Q: The target is a globin domain-containing protein from the mimosoid clade: MAGLSDKEVALVKSSWEDLTKNFPEYSFYFFTQLVQIAPPVKDLFPFLKGSSEVPKNNPQLEAQALKVFKLTFEFAIGGPIADPTLKQLSSVHVQKGVVEAHFEVVKEALLKTVKEAAGAKWSEDLNIAWAKTYDGVAVAIKNGMKAI

The starting binder is a nanobody, numbered sequentially along its chain: QVQLQESGGGLVQAGGSLRLSCAASERTLSNYILGWFRQGPGKEREFAAAIVWVTGRTYYADSVKGRFTISRDNDKNTVYLQMNSLKPDDTAVYYCAALNIYGDGIGLDEDDYDYWGQGTQVTVSS

Modelled complex:
């Protein structure tokens, strides 16, 4: 479990609905923020290589964003990441050369995207809930990477 | 294991409509992309449409855009393919397929999909 209260879980569920209602747009926003925060992160994503612009309506971009947001959401509401999924994610992160700093960049872009999707519903409590949850996911993946 | 069963195939006149259904054995499909593929006589199997279950995001092959609509029913764990303005070239066996979103694929290529139905024949005459 991510250690969220019932109120925090309810906030995360509400913001998840906001994200999924317009997910192509928030996927694009997420990667736009990611590239603004740390341009070299583009090298981790094939669909970002070779272009100065983040592509719109890109299925690979949308699928990648969905993995990040859905994994974090499910950790918030359903507990630990299943072992086969965690092993696969950890292996991919090692193969791509992901390091500690990349998790912090993703976290910042994720939180900015949650804020954008929530609009007037945004609160510091919502931000804390997503941040705590993502930190748990990141710890799990980093620990899995060390075991490889 | 996801088990998939297609239904709704048959013979239809050119210009007509048909709705295919694909029932999934799982109680929840929130981790899946569901797709429709088709294989015409003497042709390779090709992508027709896909839906990301949790978001409702849809994708279509150019050959079917504007004529086919993929949709889902959360309560029945069923995906549909509404096929309008059918042409003889749409004659094919139509397959339902499922892909777990945490794998490598994005659901636009048949090689991305892990689970397949047995297929249902659609024949468009004249």
């Amino acid at each position: 479990m991510a250690g969220l209260s019932d109120k925090e879980v309810a906030l995360v569920k509400s913001s998840w609905e906001d994200l999924t209602k317009n997910f192509p747009e928030y996927s694009f926003y997420f990667f736009t923020q990611l590239v603004q925060i740390a341009p070299p992160v583009k090298d981790l994503f094939p669909f970002l290589k070779g272009s100065s612009e983040v592509p719109k309506n890109n299925p690979q971009l949308e699928a990648q964003a969905l993995k990040v947001f859905k994994l974090t959401f499910e950790f918030a509401i359903g507990g630990p990441i299943a072992d086969p999924t965690l092993k696969q994610l950890s292996s991919v992160h090692v193969q791509k050369g992901v390091v500690e700093a990349h998790f912090e960049v993703v976290k910042e872009a994720l939180l900015k995207t949650v804020k954008e999707a929530a609009g007037a519903k945004w609160s510091e409590d919502l931000n804390i809930a997503w941040a705590k949850t993502y930190d748990g996911v990141a710890v799990a993946i980093k620990n899995g990477m060390k075991a490889i | 294991q996801v088990q998939l069963q297609e239904s709704g195939g048959g013979l239809v006149q050119a210009g007509g409509s048909l709705r295919l259904s694909c029932a999934a054995s799982e109680r929840t499909l929130s981790n899946y992309i569901l797709g429709w593929f088709r294989q015409g006589p003497g042709k390779e199997r090709e992508f027709a449409a896909a839906i990301v279950w949790v978001t409702g995001r849809t994708y279509y092959a150019d050959s079917v855009k504007g004529r086919f609509t993929i949709s889902r029913d959360n309560d029945k764990n069923t995906v549909y393919l509404q096929m309008n303005s059918l042409k003889p070239d749409d004659t094919a066996v139509y397959y339902c397929a499922a892909l777990n979103i945490y794998g490598d694929g994005i659901g636009l290529d048949e090689d991305d999909y892990d689970y397949w139905g047995q297929g249902t024949q659609v024949t468009v005459s004249s």

Where do they meet?

A: On a largely helical surface. The binder's CDR2 covers target Trp16, Thr20, Phe23, Pro24, Pro59, Glu62, Leu66 and Lys70. CDR3 runs along the target from Pro59 to Leu71 and reaches Thr85, while CDR1 touches Lys70. All structures and outcomes here come from computed predictions, not measurements.

Q: Is R57G an upgrade over the starting design?

A: No, it's a predicted downgrade. Arg57 in CDR2 rests against target Pro24 and forms a salt bridge with target Glu62. Glycine does neither. Binder Thr55 and Tyr59 make new contacts with Glu62, apparently too little to compensate, and CDR3 loses some packing.

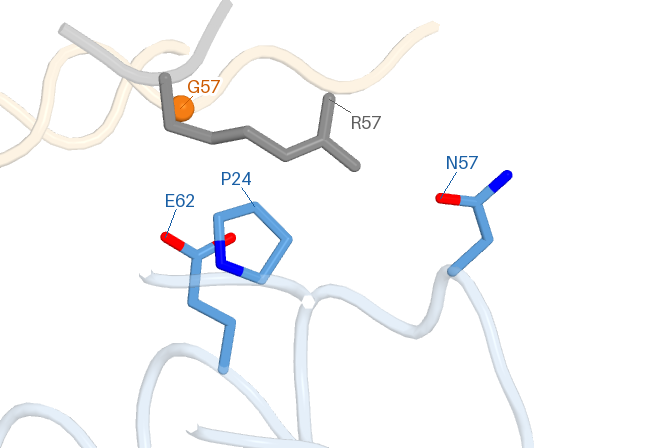
R57G near target Pro24 and Glu62, with the old side chain in gray, the new in orange and target residues in blue. Dashes in these pictures mark polar contacts in a single prediction; some don't hold up in repeat predictions, and the text doesn't count them.

Q: Is I101A likely to hurt the interaction?

A: Yes, it's expected to hurt badly. Ile101 in CDR3 lies against target Leu66 and Lys70, and with alanine there is no reliable model of the complex. A methyl group probably cannot fill that hydrophobic space.

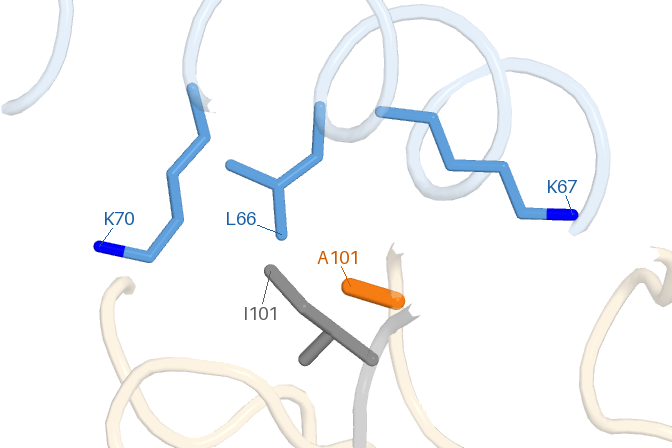
I101A beside target Leu66, Lys67 and Lys70.

Q: Does Y102W leave binding better or worse?

A: Better, by prediction, so this mutant becomes the incumbent. Tyr102 in CDR3 contacts target Lys67, Leu71 and Thr85 and hydrogen-bonds to the Leu71 backbone. Tryptophan keeps the packing and trades that bond for one from its own backbone to target Gln88. Its broader ring may cover these nonpolar surfaces more fully.

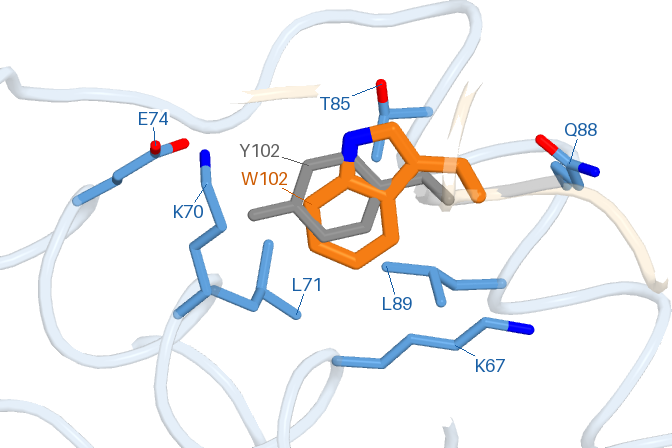
Y102W among target Lys67, Leu71, Thr85 and Gln88.

Q: How does N31R alter the interaction?

A: The predicted interaction is greatly diminished. Asn31 in CDR1 hydrogen-bonds to target Lys70, whereas the arginine mutant finds no convincing placement. A long, positive side chain next to that lysine plausibly brings both repulsion and crowding.

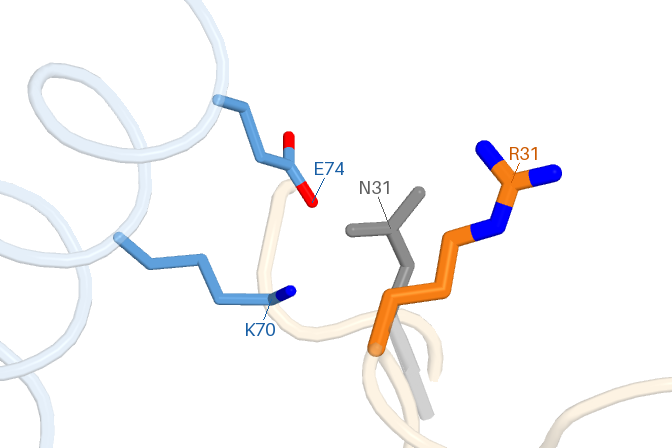
N31R near target Lys70 and Glu74.

Q: Is N31D with I33T affinity-enhancing, affinity-reducing or neutral?

A: Affinity-enhancing in the model, and both changes join Y102W in the incumbent. Asp31 turns the hydrogen bond with target Lys70 into a salt bridge, though it also sits near the negative target Glu74. Position 33, also in CDR1, has no consistent target contact before or after. Binder Thr55 gains packing on target Leu66. The salt bridge is an appealing explanation, but this mutant cannot separate the two changes.

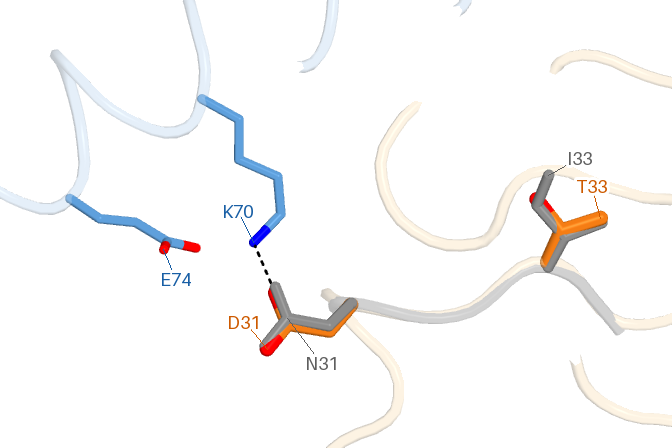
The N31D and I33T mutant, with target Lys70 and Glu74.

Q: S30R with Y59W: good idea or bad idea for binding?

A: Bad idea; predicted binding drops. Ser30 in CDR1 only grazes target Lys70 and Glu74, and arginine puts a positive charge near that lysine. In CDR2, Tyr59 packs against target Pro59 and hydrogen-bonds to target Glu62. Tryptophan touches both, plus target Asn57, but loses the bond. Binder Thr55 also leaves target Leu66. Either the repulsion or the missing bond could be responsible.

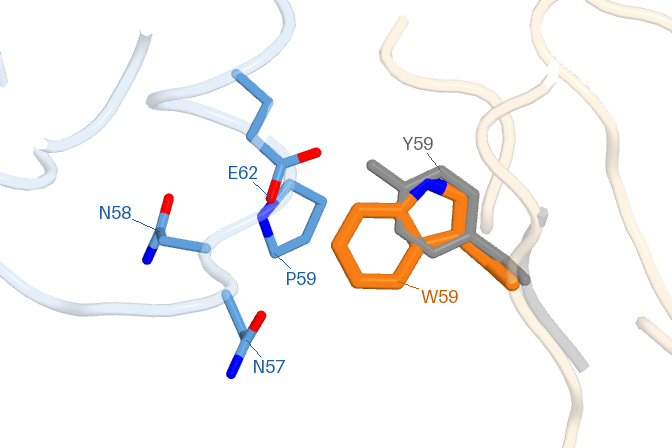
Y59W beside target Asn57, Pro59 and Glu62.

Q: Is R57Y with W102L an upgrade over the incumbent?

A: No, it's a steep predicted downgrade, with no dependable bound structure. Tyrosine lacks the charge that binder Arg57 offers target Glu62. Leucine is much smaller than binder Trp102, which in the incumbent spans target Lys67, Lys70 and Leu71. Either loss, or both, may matter.

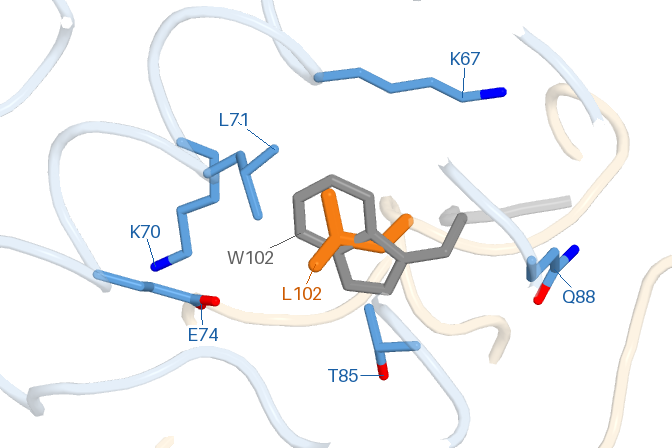
W102L near target Lys67, Lys70 and Leu71.

Q: Is Y59Q likely to hurt the interaction?

A: Yes, the expected loss is large. Glutamine still touches target Pro59, but the tyrosine's hydrogen bond to target Glu62 disappears, and binder Leu108 loses contact with the proline too. Glutamine can donate hydrogen bonds, so the tyrosine's reach and rigid ring seem to count as well as its polarity.

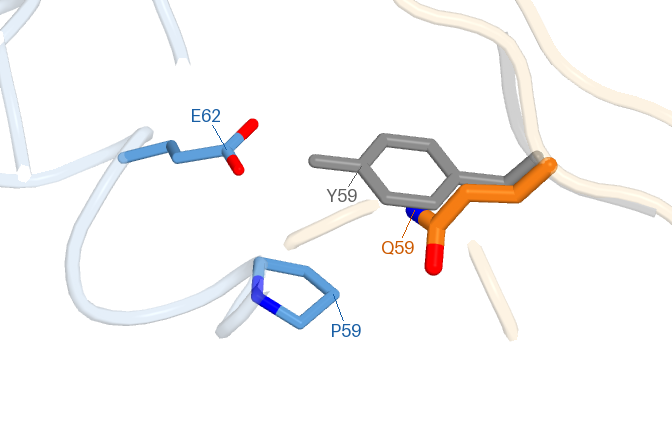
Y59Q beside target Pro59 and Glu62.

Q: Does G103R with I106D leave binding better or worse than the incumbent?

A: Much worse, as modelled. Both changes lie in CDR3. Arg103 keeps the glycine's backbone hydrogen bond to target Lys67, and Asp106 touches target Pro59 and Gln60 as isoleucine does. Binder Asp104 even gains a salt bridge to Lys67, and Trp102 reaches target Thr85, while Thr55 loses target Leu66. These contacts don't explain so large a drop. Burying a charge at 106 or losing glycine's flexibility might.

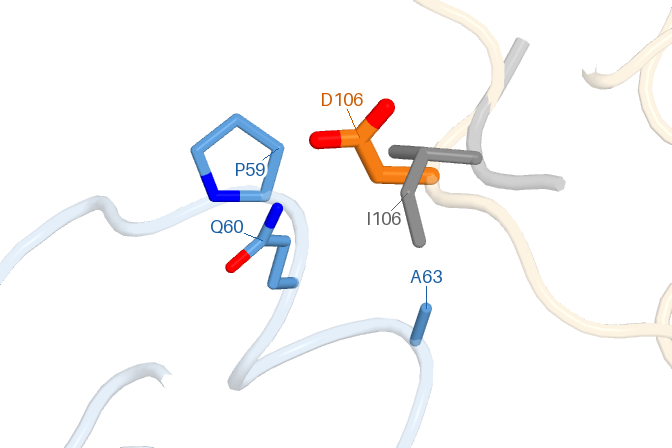
I106D near target Pro59, Gln60 and Ala63.

Q: What does V52L do to the interaction?

A: It is sharply diminished in the prediction. Val52 in CDR2 just brushes target Leu66. Leucine packs against it, but binder Thr55 and Ile101 both lose their hold on that same residue. The longer side chain seems to displace neighbours that already fit well.

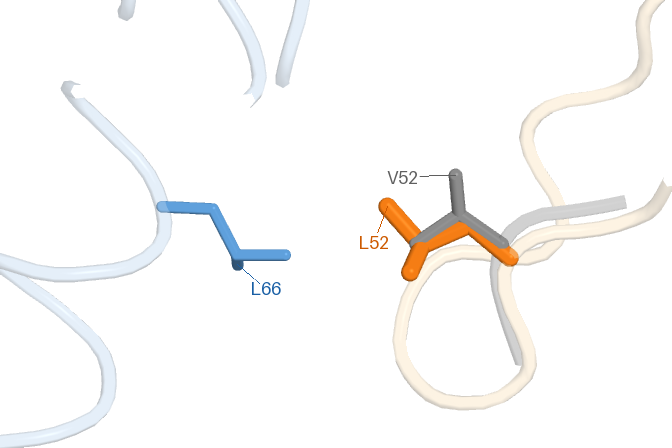
V52L beside target Leu66.

Q: How would you classify R57Y with W102F?

A: Strongly affinity-reducing, by prediction, and no credible complex emerges. Phenylalanine keeps a ring at binder position 102, though a smaller one to cover target Lys67, Lys70 and Leu71. Binder Tyr57 again cannot form a salt bridge with target Glu62. Since both R57Y mutants fare badly, that shared change is a suspect, and neither shows how leucine or phenylalanine would do alone.

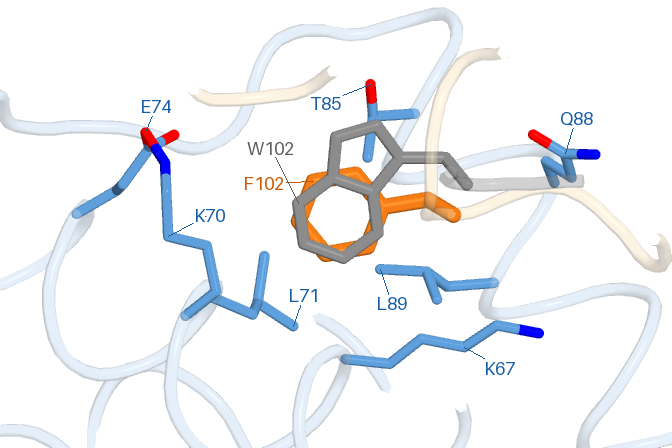
W102F near target Lys67, Lys70 and Leu71.

Q: T55Q with Y59S: good idea or bad idea?

A: Bad idea; computed binding falls steeply, and the binder's placement becomes uncertain. Thr55 in CDR2 nestles against target Phe23 and Leu66, where a longer, more polar glutamine may fit poorly. Serine at binder position 59 is probably too short to replace tyrosine against target Pro59 and Glu62. The blame cannot be divided.

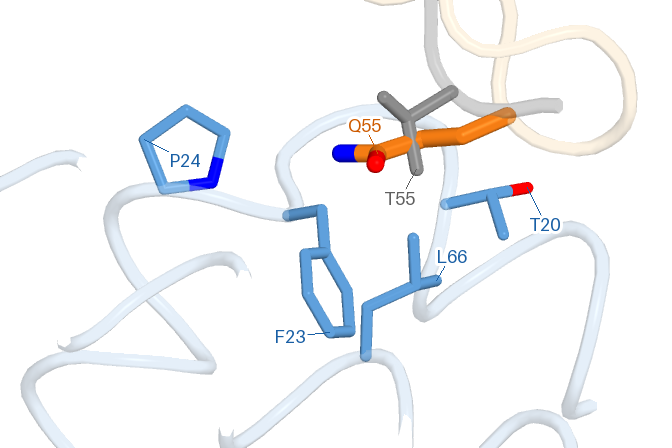
T55Q near target Thr20, Phe23, Pro24 and Leu66.

Q: Is S30D with D104E an upgrade?

A: No, it's a sideways move in the prediction, so the incumbent stays. Binder Asp30 merely skims target Lys70, much as serine does. In CDR3, Asp104 has only a glancing contact with target Lys67, and glutamate has no stable one. Acidic groups near these lysines seem to add little unless they actually pair with them.

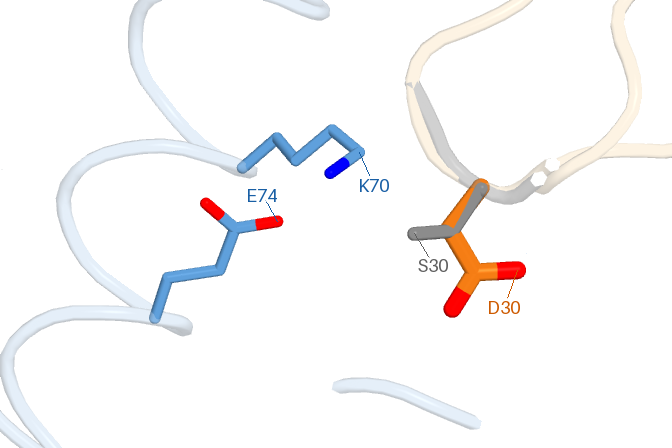
S30D near target Lys70 and Glu74.

Q: Is D31S likely to hurt the interaction?

A: Yes, it's predicted to hurt a great deal. Serine gives up the salt bridge with target Lys70 and hardly reaches either Lys70 or Glu74. Binder Thr55 also slips off target Leu66. Since binder Thr33 is still present, Asp31 appears valuable in its own right, despite the nearby glutamate.

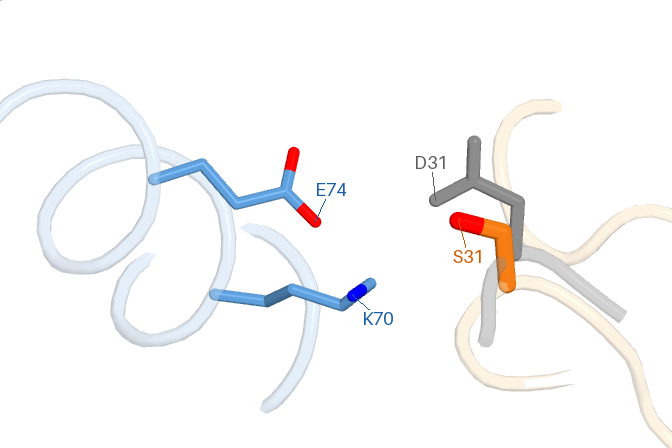
D31S near target Lys70 and Glu74.

Q: Does D31P leave binding better or worse?

A: Far worse, according to the prediction, which yields no trustworthy arrangement of the two proteins. Proline removes the charge that pairs with target Lys70, and its ring may also distort the CDR1 backbone.

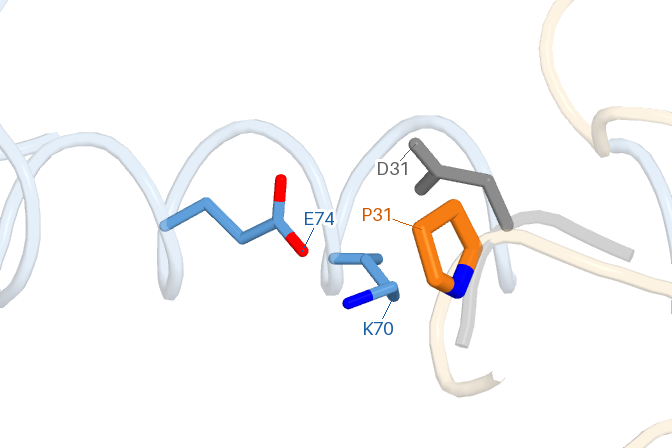
D31P near target Lys70 and Glu74.

Q: Which design is best overall?

A: The one carrying Y102W, N31D and I33T. Its modelled interface is confident, and it is predicted to bind far better than the start. Its sequence is: QVQLQESGGGLVQAGGSLRLSCAASERTLSDYTLGWFRQGPGKEREFAAAIVWVTGRTYYADSVKGRFTISRDNDKNTVYLQMNSLKPDDTAVYYCAALNIWGDGIGLDEDDYDYWGQGTQVTVSS

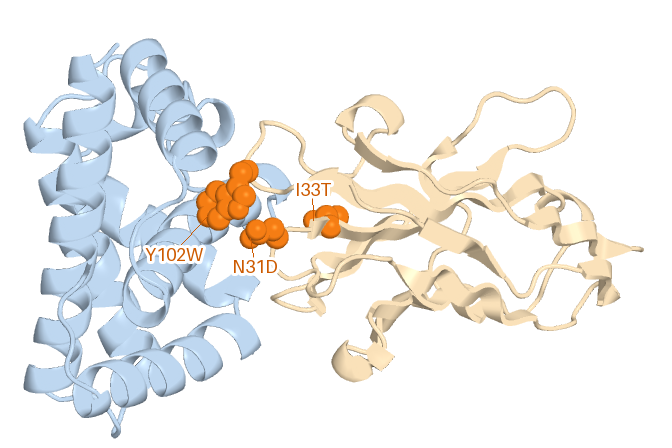
The whole final complex, with the target in pale blue, the binder in pale orange and the side chains from N31D, I33T and Y102W as orange spheres.

Q: What does this target want from a binder?

A: The predictions favor a snug hydrophobic centre flanked by matched charges. At the centre, binder Val54, Thr55 and Ile101 surround target Leu66, with Val54 also reaching target Trp16 and Thr55 reaching target Phe23. Position 101 needs more bulk than alanine, while 52 does better as valine than as leucine. At 102, tryptophan's broad ring is preferred to tyrosine against target Lys67, Lys70 and Leu71.

On one flank, target Lys70 favors aspartate at binder position 31. On the other, target Glu62 favors a salt bridge from binder Arg57 and a hydrogen bond from binder Tyr59, whose ring also meets target Pro59. Binder Ile106 and Leu108 add packing on that proline, and Gly103 bonds to target Lys67 through its backbone, though none of these three is changed alone.

The predictions argue against arginine, serine or proline at binder position 31, against removing the partners of target Glu62, and against crowding target Leu66. Acidic swaps at the peripheral binder positions 30 and 104, taken together, bring no expected gain.